# Antibody Fv variants against cytochrome b561

The target is cytochrome b561 from Pseudomonadota.

Target sequence: MLNSTAQIETSNPSRLIRRLCKHWSHKFEVSFDDQQGRIAFGEAQCLLTAGTGSLTAQVQTEDEAQLTRMETVVADHLQRMSADETFNFVWQR

Starting Fv, with VH and VL each numbered sequentially: VH: QVQLVQSGAEVKKPGSSVKVSCKASGYTFTDYDISWVRQAPGQGLEYLGYINIDTKYINYNDKFKGRVTITADKSTSTAYMELSSLRSEDTAVYYCARGEAFEPEGGFDVWGQGTMVTVSS VL: DVVMTQSPLSLPVTLGQPASISCRSSQSVVGYDGDSLLYWFQQRPGQSPRRLIYKASTRSSGVPDRFSGSGSGTDFTLKISRVEAEDVGVYYCMQGLHRPATFGQGTKLEIK

This is the structural model for those sequences.
């Protein structure tokens, strides 16, 4: 299992967790509360953790090519969940 | 030139299994889901399930109670649907269709030509 | 399962005249982002289904603008502004929000 993590600044991390998880809930298995979210994509997953003024997204995959694709997928969809914020994703592997 | 080309017609006996293939061309196979839908003669459409090609996530229609198995082979750009314990009411045309992976709203944009499966004694 | 009910089931139409097909879902099909996960498909005689409309009102690429979709929540309509001979076939609505995806019974459009 390979991992990549990004932390973004946001005024409402719980709202991002809720919106992203609900957005994908009819395609994938998801679970979430105000502090944490998990989206199971099959061989990959995304974990979301609320912090003070921040959200941490962790992507876990089986190989590096899939990790790169899923980093992009998660970042693009998180950005769509907040039209009034602009996020800068710096993924750490 | 996006295409989904399915395997040929099959005649099967009750209690046996059938495996239908769906070969994709003209696009990046891992960017899309493959869904399976069937249509009994003179009847409407019935959803069977889908697979996310990239991540191998699969969802099945529970109506088939574990009789349906959906798989894919990334190296040959081919998806498969296997239906086991066949009954006469499984006689239908079986279709594959693609949809954008990770987009909830973009399904079923290209369909295969269909595969007739006839179950008779 | 969500039941999709189409009306009418048979629709004879004079060439050049408008046609309208109704689809009602037993539950709301509005997703969490506000879009309705409602599709319309056309199946011409002897052919595979073709997606006409998705998100209730968005035309698929290559679909003529005489086809339009409308509605929200549980009540949806497909309209053809001027029916052409090539429009003969069966039309299906489908919801994609609730698992499993479910189709309406179909509406057979015929030229009088």

All structures and binding effects described here, however plausible, are computed rather than measured.

1. The variant with VH Phe102Thr and VL Gly96Ala is predicted to bind much more weakly than the starting design, which remains the baseline. VH Phe102, in CDR-H3, lies against target Phe28, Phe41, Met70 and Val73, a hydrophobic patch that a small, polar threonine probably cannot cover. VL Gly96 has no consistent contact, but the variant cannot be placed reliably, and neither substitution can be singled out.

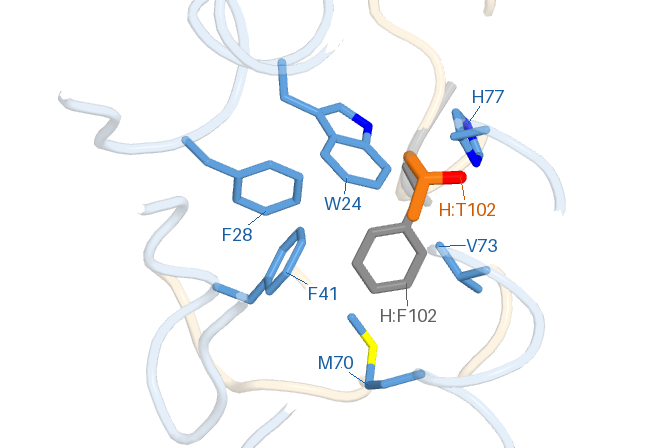
VH Phe102Thr, with the old side chain in gray, the new one in orange and target residues, including Phe28, Phe41 and Met70, in blue. Only one of the repeated predictions is pictured each time, with dashes for its possible hydrogen bonds; the text counts only contacts that most of the models share.

2. VH Asp54Leu with VL Arg99Gln improves predicted binding, and both are carried forward. In CDR-H2, VH Leu54 trades a salt bridge with target Arg69 for packing against Gln66, Arg69 and Met70, whose nonpolar portions may suit leucine. In CDR-L3, VL Gln99 retains a hydrogen bond to the backbone of target His26 but gives up arginine's other contacts, including a salt bridge with Glu29.

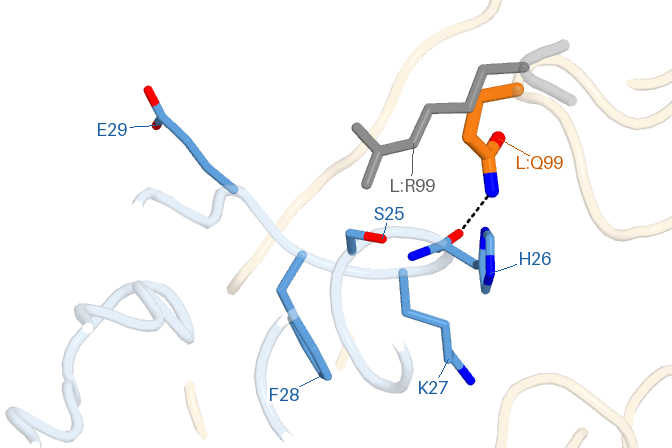
VL Arg99Gln beside target residues Ser25 to Glu29.

3. With VH Tyr57Gln and VH Glu103Leu, predicted binding is essentially unchanged, and the baseline stands. VH Gln57 still rests against target Phe28 and Phe41. VH Leu103 loses the hydrogen bond to target His77 and the salt bridge with Arg80, but VH Glu105 now pairs with that arginine, which may compensate.

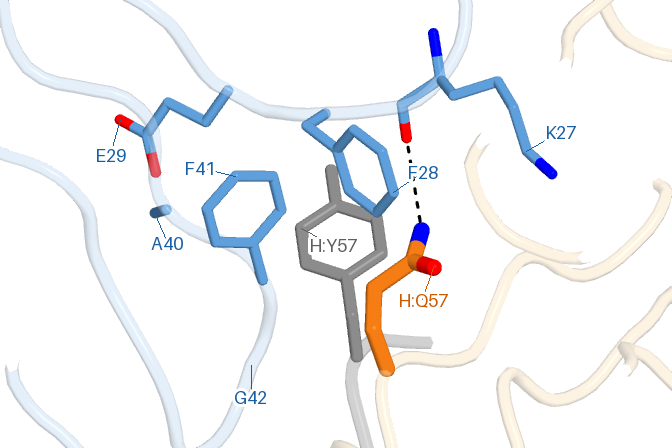
VH Tyr57Gln with target Lys27, Phe28 and Phe41.

4. Combining VH Phe102Ala and VH Pro104Glu is expected to hurt greatly, and neither is kept. The model finds no dependable binding arrangement. Alanine removes the ring that covers the hydrophobic patch, while replacing the proline next to target His23 may loosen CDR-H3.

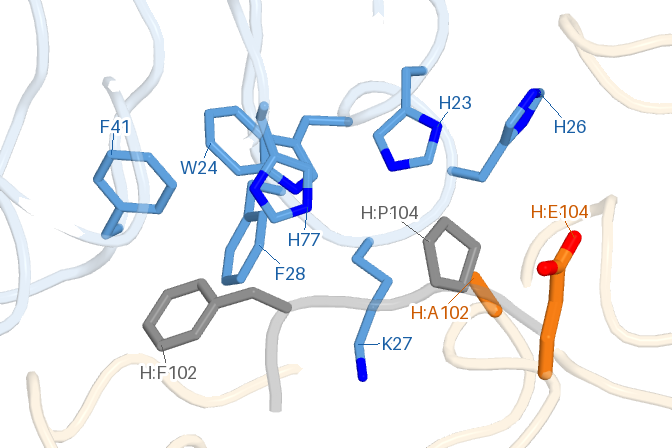
VH Phe102Ala and VH Pro104Glu laid onto the baseline pose, near target His23, Trp24, Phe28 and Phe41.

5. A variant carrying VH Thr55Asn, VH Tyr57Ile and VH Glu100Asn is far less likely to bind, by the model, and is dropped. VH Asn55 lacks threonine's hydrogen bonds to the backbone of target Phe41 and Glu43, contacting Lys27 and Phe28 instead, and VH Ile57 only grazes the surface. VH Asn100 preserves a backbone bond to target Lys27, so the CDR-H2 changes seem the likelier cause.

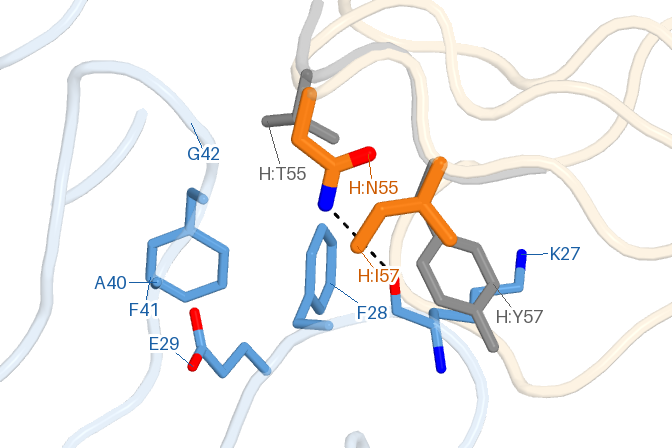
VH Thr55Asn and VH Tyr57Ile near target Lys27, Phe28 and Phe41, with the baseline binder laid onto the new pose.

6. VH Asp31Trp, VH Tyr57Asn and VH Pro104Asn together sharply reduce predicted binding and are not retained. VH Trp31 replaces a salt bridge to target Arg69 with packing, and VH Asn104 touches target His26 instead of His23. VH Asn57 bonds to the backbone of target Lys27 but loses tyrosine's packing against Phe28, Phe41 and Gly42. CDR-H2 also loses its hold on target Glu43, so the cost may be shared among several sites.

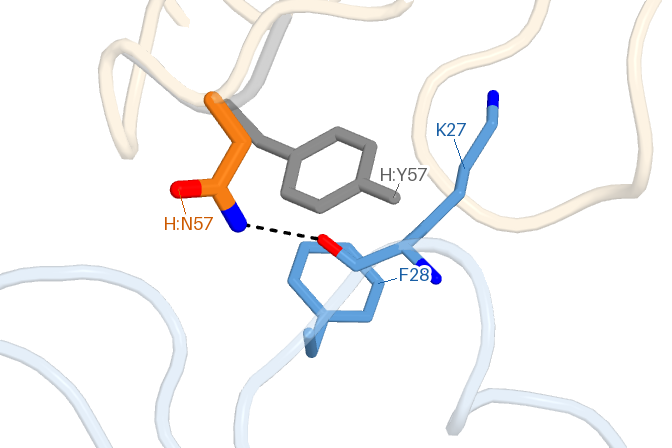
VH Tyr57Asn near target Lys27 and Phe28, with the baseline binder laid onto the new pose.

7. Pairing VH Asp33Tyr with VH Leu54Tyr gives much weaker predicted binding, leaving the baseline in place. Tyrosine cannot reproduce the salt bridge from VH Asp33, in CDR-H1, to target Lys27, and it may be too bulky where VH Leu54 meets target Gln66, Arg69 and Met70. Without a reliable structure for this variant, both explanations are tentative.

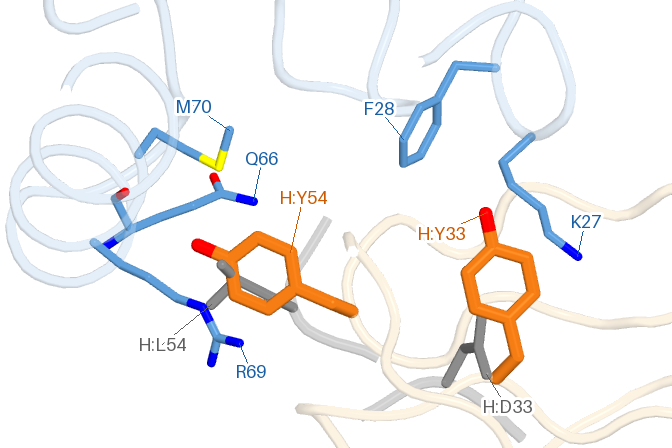
VH Leu54Tyr and VH Asp33Tyr with target Lys27, Gln66, Arg69 and Met70.

8. The combination of VH Asp31Glu, VH Tyr50Trp and VH Phe102Pro is expected to hurt severely and is discarded. No convincing pose emerges. Proline removes the aromatic ring and constrains a stretch of backbone that hydrogen-bonds to target Trp24 and His77 in the baseline. The other substitutions may disturb contacts with target Arg69 and Lys27.

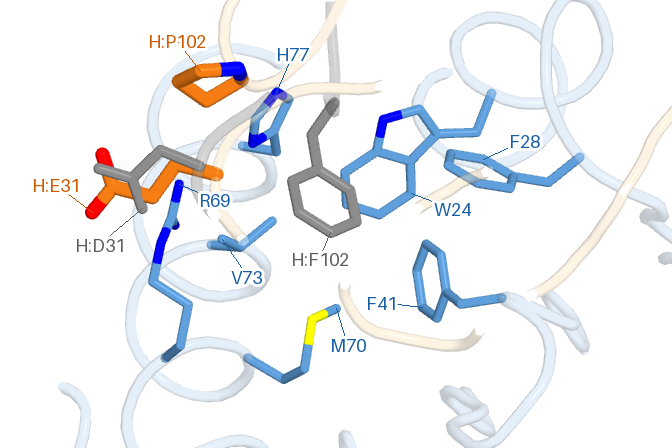
VH Phe102Pro and VH Asp31Glu laid onto the baseline pose, near target Trp24, Phe41, Arg69 and His77.

9. With VH Phe102Leu and VL Leu97His, the Fv is predicted to bind far more weakly, so the baseline holds. VH Leu102 reaches most of the hydrophobic patch but loses target Met70 and the backbone bond to His77. VL His97 only brushes target His26, against which leucine packs. Hydrophobicity alone may be insufficient at VH 102, although either substitution could be responsible.

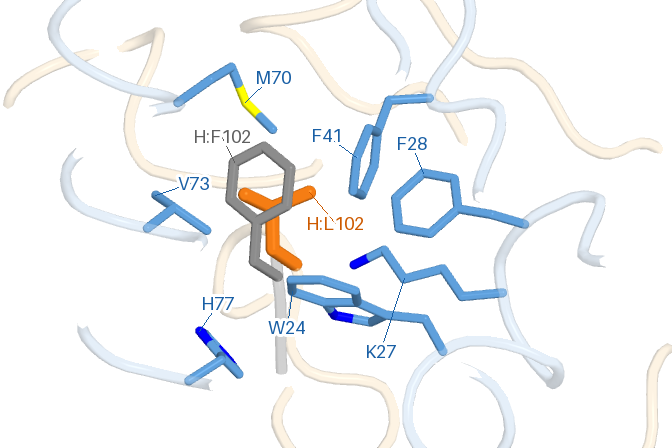
VH Phe102Leu among target Trp24, Phe28, Phe41, Met70 and Val73.

10. VH Tyr57Asn plus VL Gly31His is expected to help, and this variant becomes the baseline. Where glycine makes no lasting contact, VL His31 in CDR-L1 packs against target His23 and His26 and hydrogen-bonds to both. VH Asn57 stays against target Phe28 and Phe41, while VL Leu97 loses its packing. Since the same asparagine occurs in variant 6, the histidine is the more plausible source of the gain, though it is not tested alone.

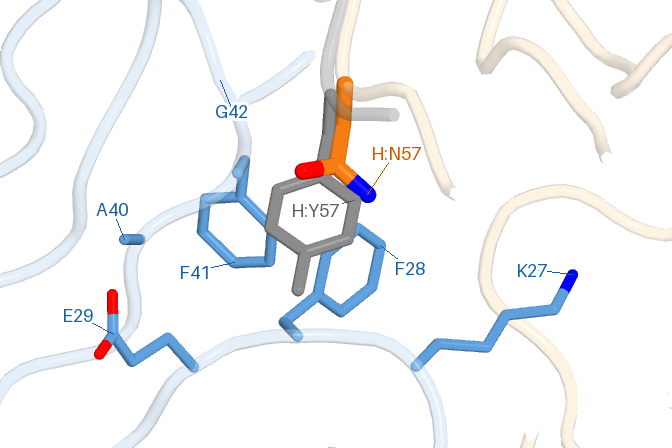
VH Tyr57Asn beside target Phe28, Glu29, Phe41 and Gly42.

11. Introducing VH Glu103Gln, VH Pro104Asp and VL Val29Leu reduces predicted binding, and none is kept. VH Asp104 takes over the bonds to target His77 and Arg80, while VH Gln103 moves to target His26. VL 29 has no stable contact before or after. With the salt bridge preserved, the cost may lie in losing proline's rigidity and its packing against target His23 and His26.

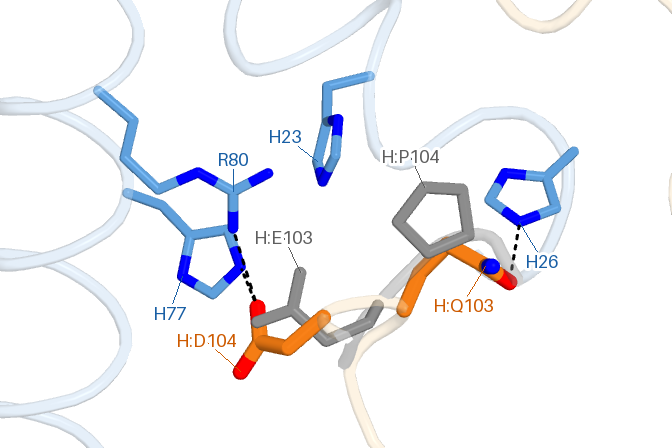
VH Glu103Gln and VH Pro104Asp with target His23, His26, His77 and Arg80.

12. VH Leu54Val, VH Asn57Leu and VL Tyr32Phe make the Fv less likely to bind, by the model, and the baseline is retained. The shorter VH Val54 keeps its backbone bond but no longer packs against target Gln66, Arg69 or Met70. That is the clearest loss, because VH Leu57 maintains contact with target Phe28 and Phe41, as VL Phe32 does with target Arg19 and Lys22.

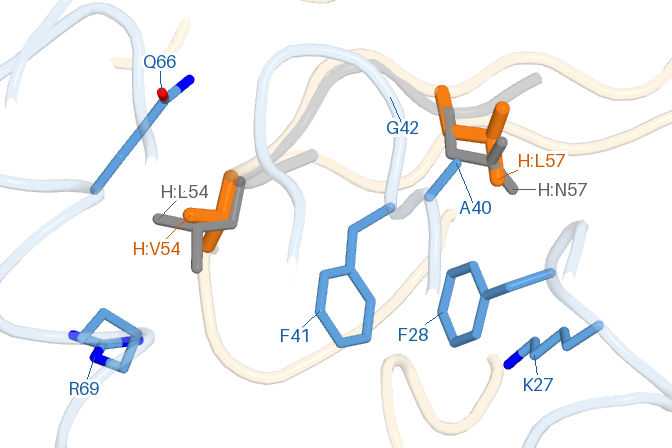
VH Asn57Leu and VH Leu54Val near target Phe28, Phe41, Gln66 and Arg69.

13. The variant with VH Asn52Leu, VH Phe102Tyr and VH Glu103Gln is predicted to bind more tightly and becomes the baseline. VH Leu52 turns a marginal contact with target Phe28 into packing, VH Tyr102 covers the same patch as phenylalanine, and VH Thr55 gains contacts with target Ala44, Gln66 and Met70. The added packing may outweigh the losses, which include the bonds from VH Glu103 to target His77 and Arg80.

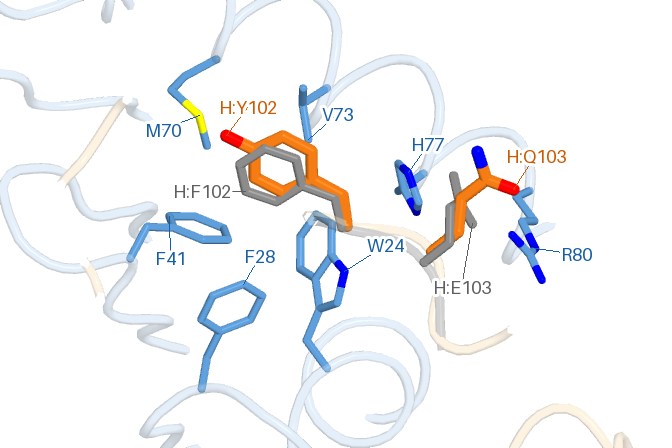
VH Phe102Tyr and VH Glu103Gln with target Phe28, Phe41, His77 and Arg80.

14. After VH Leu54Tyr and VL His31Phe, predicted binding is greatly reduced, so neither is adopted. VH Tyr54 loses the backbone bond to target Gln66 and the packing against Arg69, and neighboring VH Thr55 loses its bonds to target Phe41 and Glu43, suggesting that the ring displaces CDR-H2. VL Phe31 packs much as histidine does, but its side chain cannot hydrogen-bond to target His23.

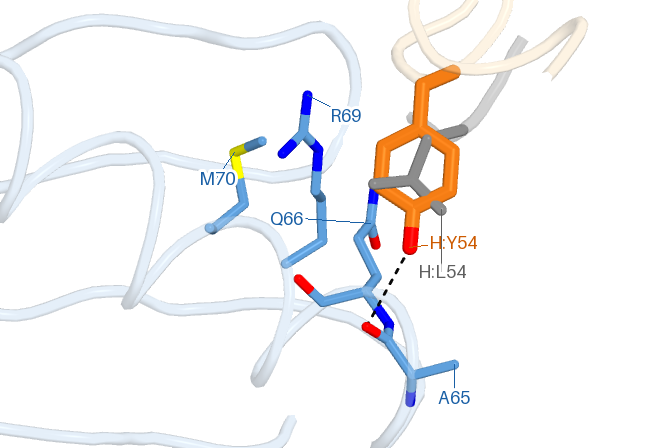
VH Leu54Tyr beside target Ala65, Gln66, Arg69 and Met70.

15. VH Tyr102Leu with VL Tyr32Asp is expected to hurt considerably, and the baseline stays. VH Leu102 touches the same hydrophobic residues, perhaps less snugly, and its backbone bond shifts from target Trp24 to His77. VL Asp32 loses contact with target Arg19 and forms no salt bridge with Lys22 despite their opposite charges. The loss of either ring could explain the result.

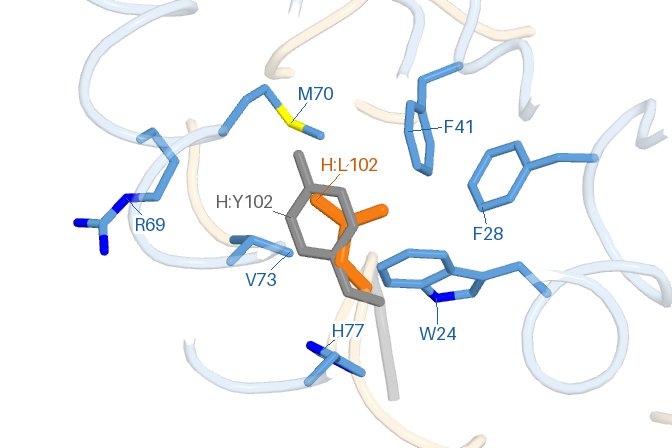
VH Tyr102Leu among target Trp24, Phe28, Phe41, Met70 and His77.

Variant 13 is the best design overall and is predicted to bind much more tightly than the starting Fv. It carries VH Asn52Leu, Asp54Leu, Tyr57Asn, Phe102Tyr and Glu103Gln, together with VL Gly31His and Arg99Gln.

Final sequence: VH: QVQLVQSGAEVKKPGSSVKVSCKASGYTFTDYDISWVRQAPGQGLEYLGYILILTKNINYNDKFKGRVTITADKSTSTAYMELSSLRSEDTAVYYCARGEAYQPEGGFDVWGQGTMVTVSS VL: DVVMTQSPLSLPVTLGQPASISCRSSQSVVHYDGDSLLYWFQQRPGQSPRRLIYKASTRSSGVPDRFSGSGSGTDFTLKISRVEAEDVGVYYCMQGLHQPATFGQGTKLEIK

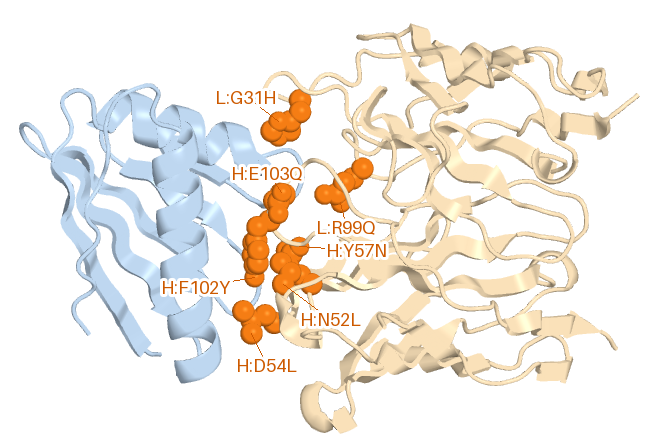
The final complex, with the target in pale blue, the binder in pale orange and side chains that differ from the start as orange spheres.

For this target, the predictions favor phenylalanine or tyrosine at VH 102, set against target Trp24, Phe28, Phe41, Met70 and Val73. In CDR-H2, they favor leucines at VH 52 and 54 for packing, and threonine at VH 55 for bonding to the target backbone. Target His23 and His26 appear well matched by VH Pro104 and by VL His31, which both packs and hydrogen-bonds, while an aromatic VL 32 meets target Arg19 and Lys22. In the final model, acidic side chains pair with basic ones: VH Asp31 with target Arg69, VH Asp33 with target Lys27, and VH Glu105 and VL Asp33 with target Arg80. VH 57 and 103 seem more tolerant of change.

The predictions disfavor nonaromatic residues at VH 102, tyrosine or valine at VH 54, and replacement of VH Pro104. Because every variant combines substitutions, these preferences for individual positions remain inferences.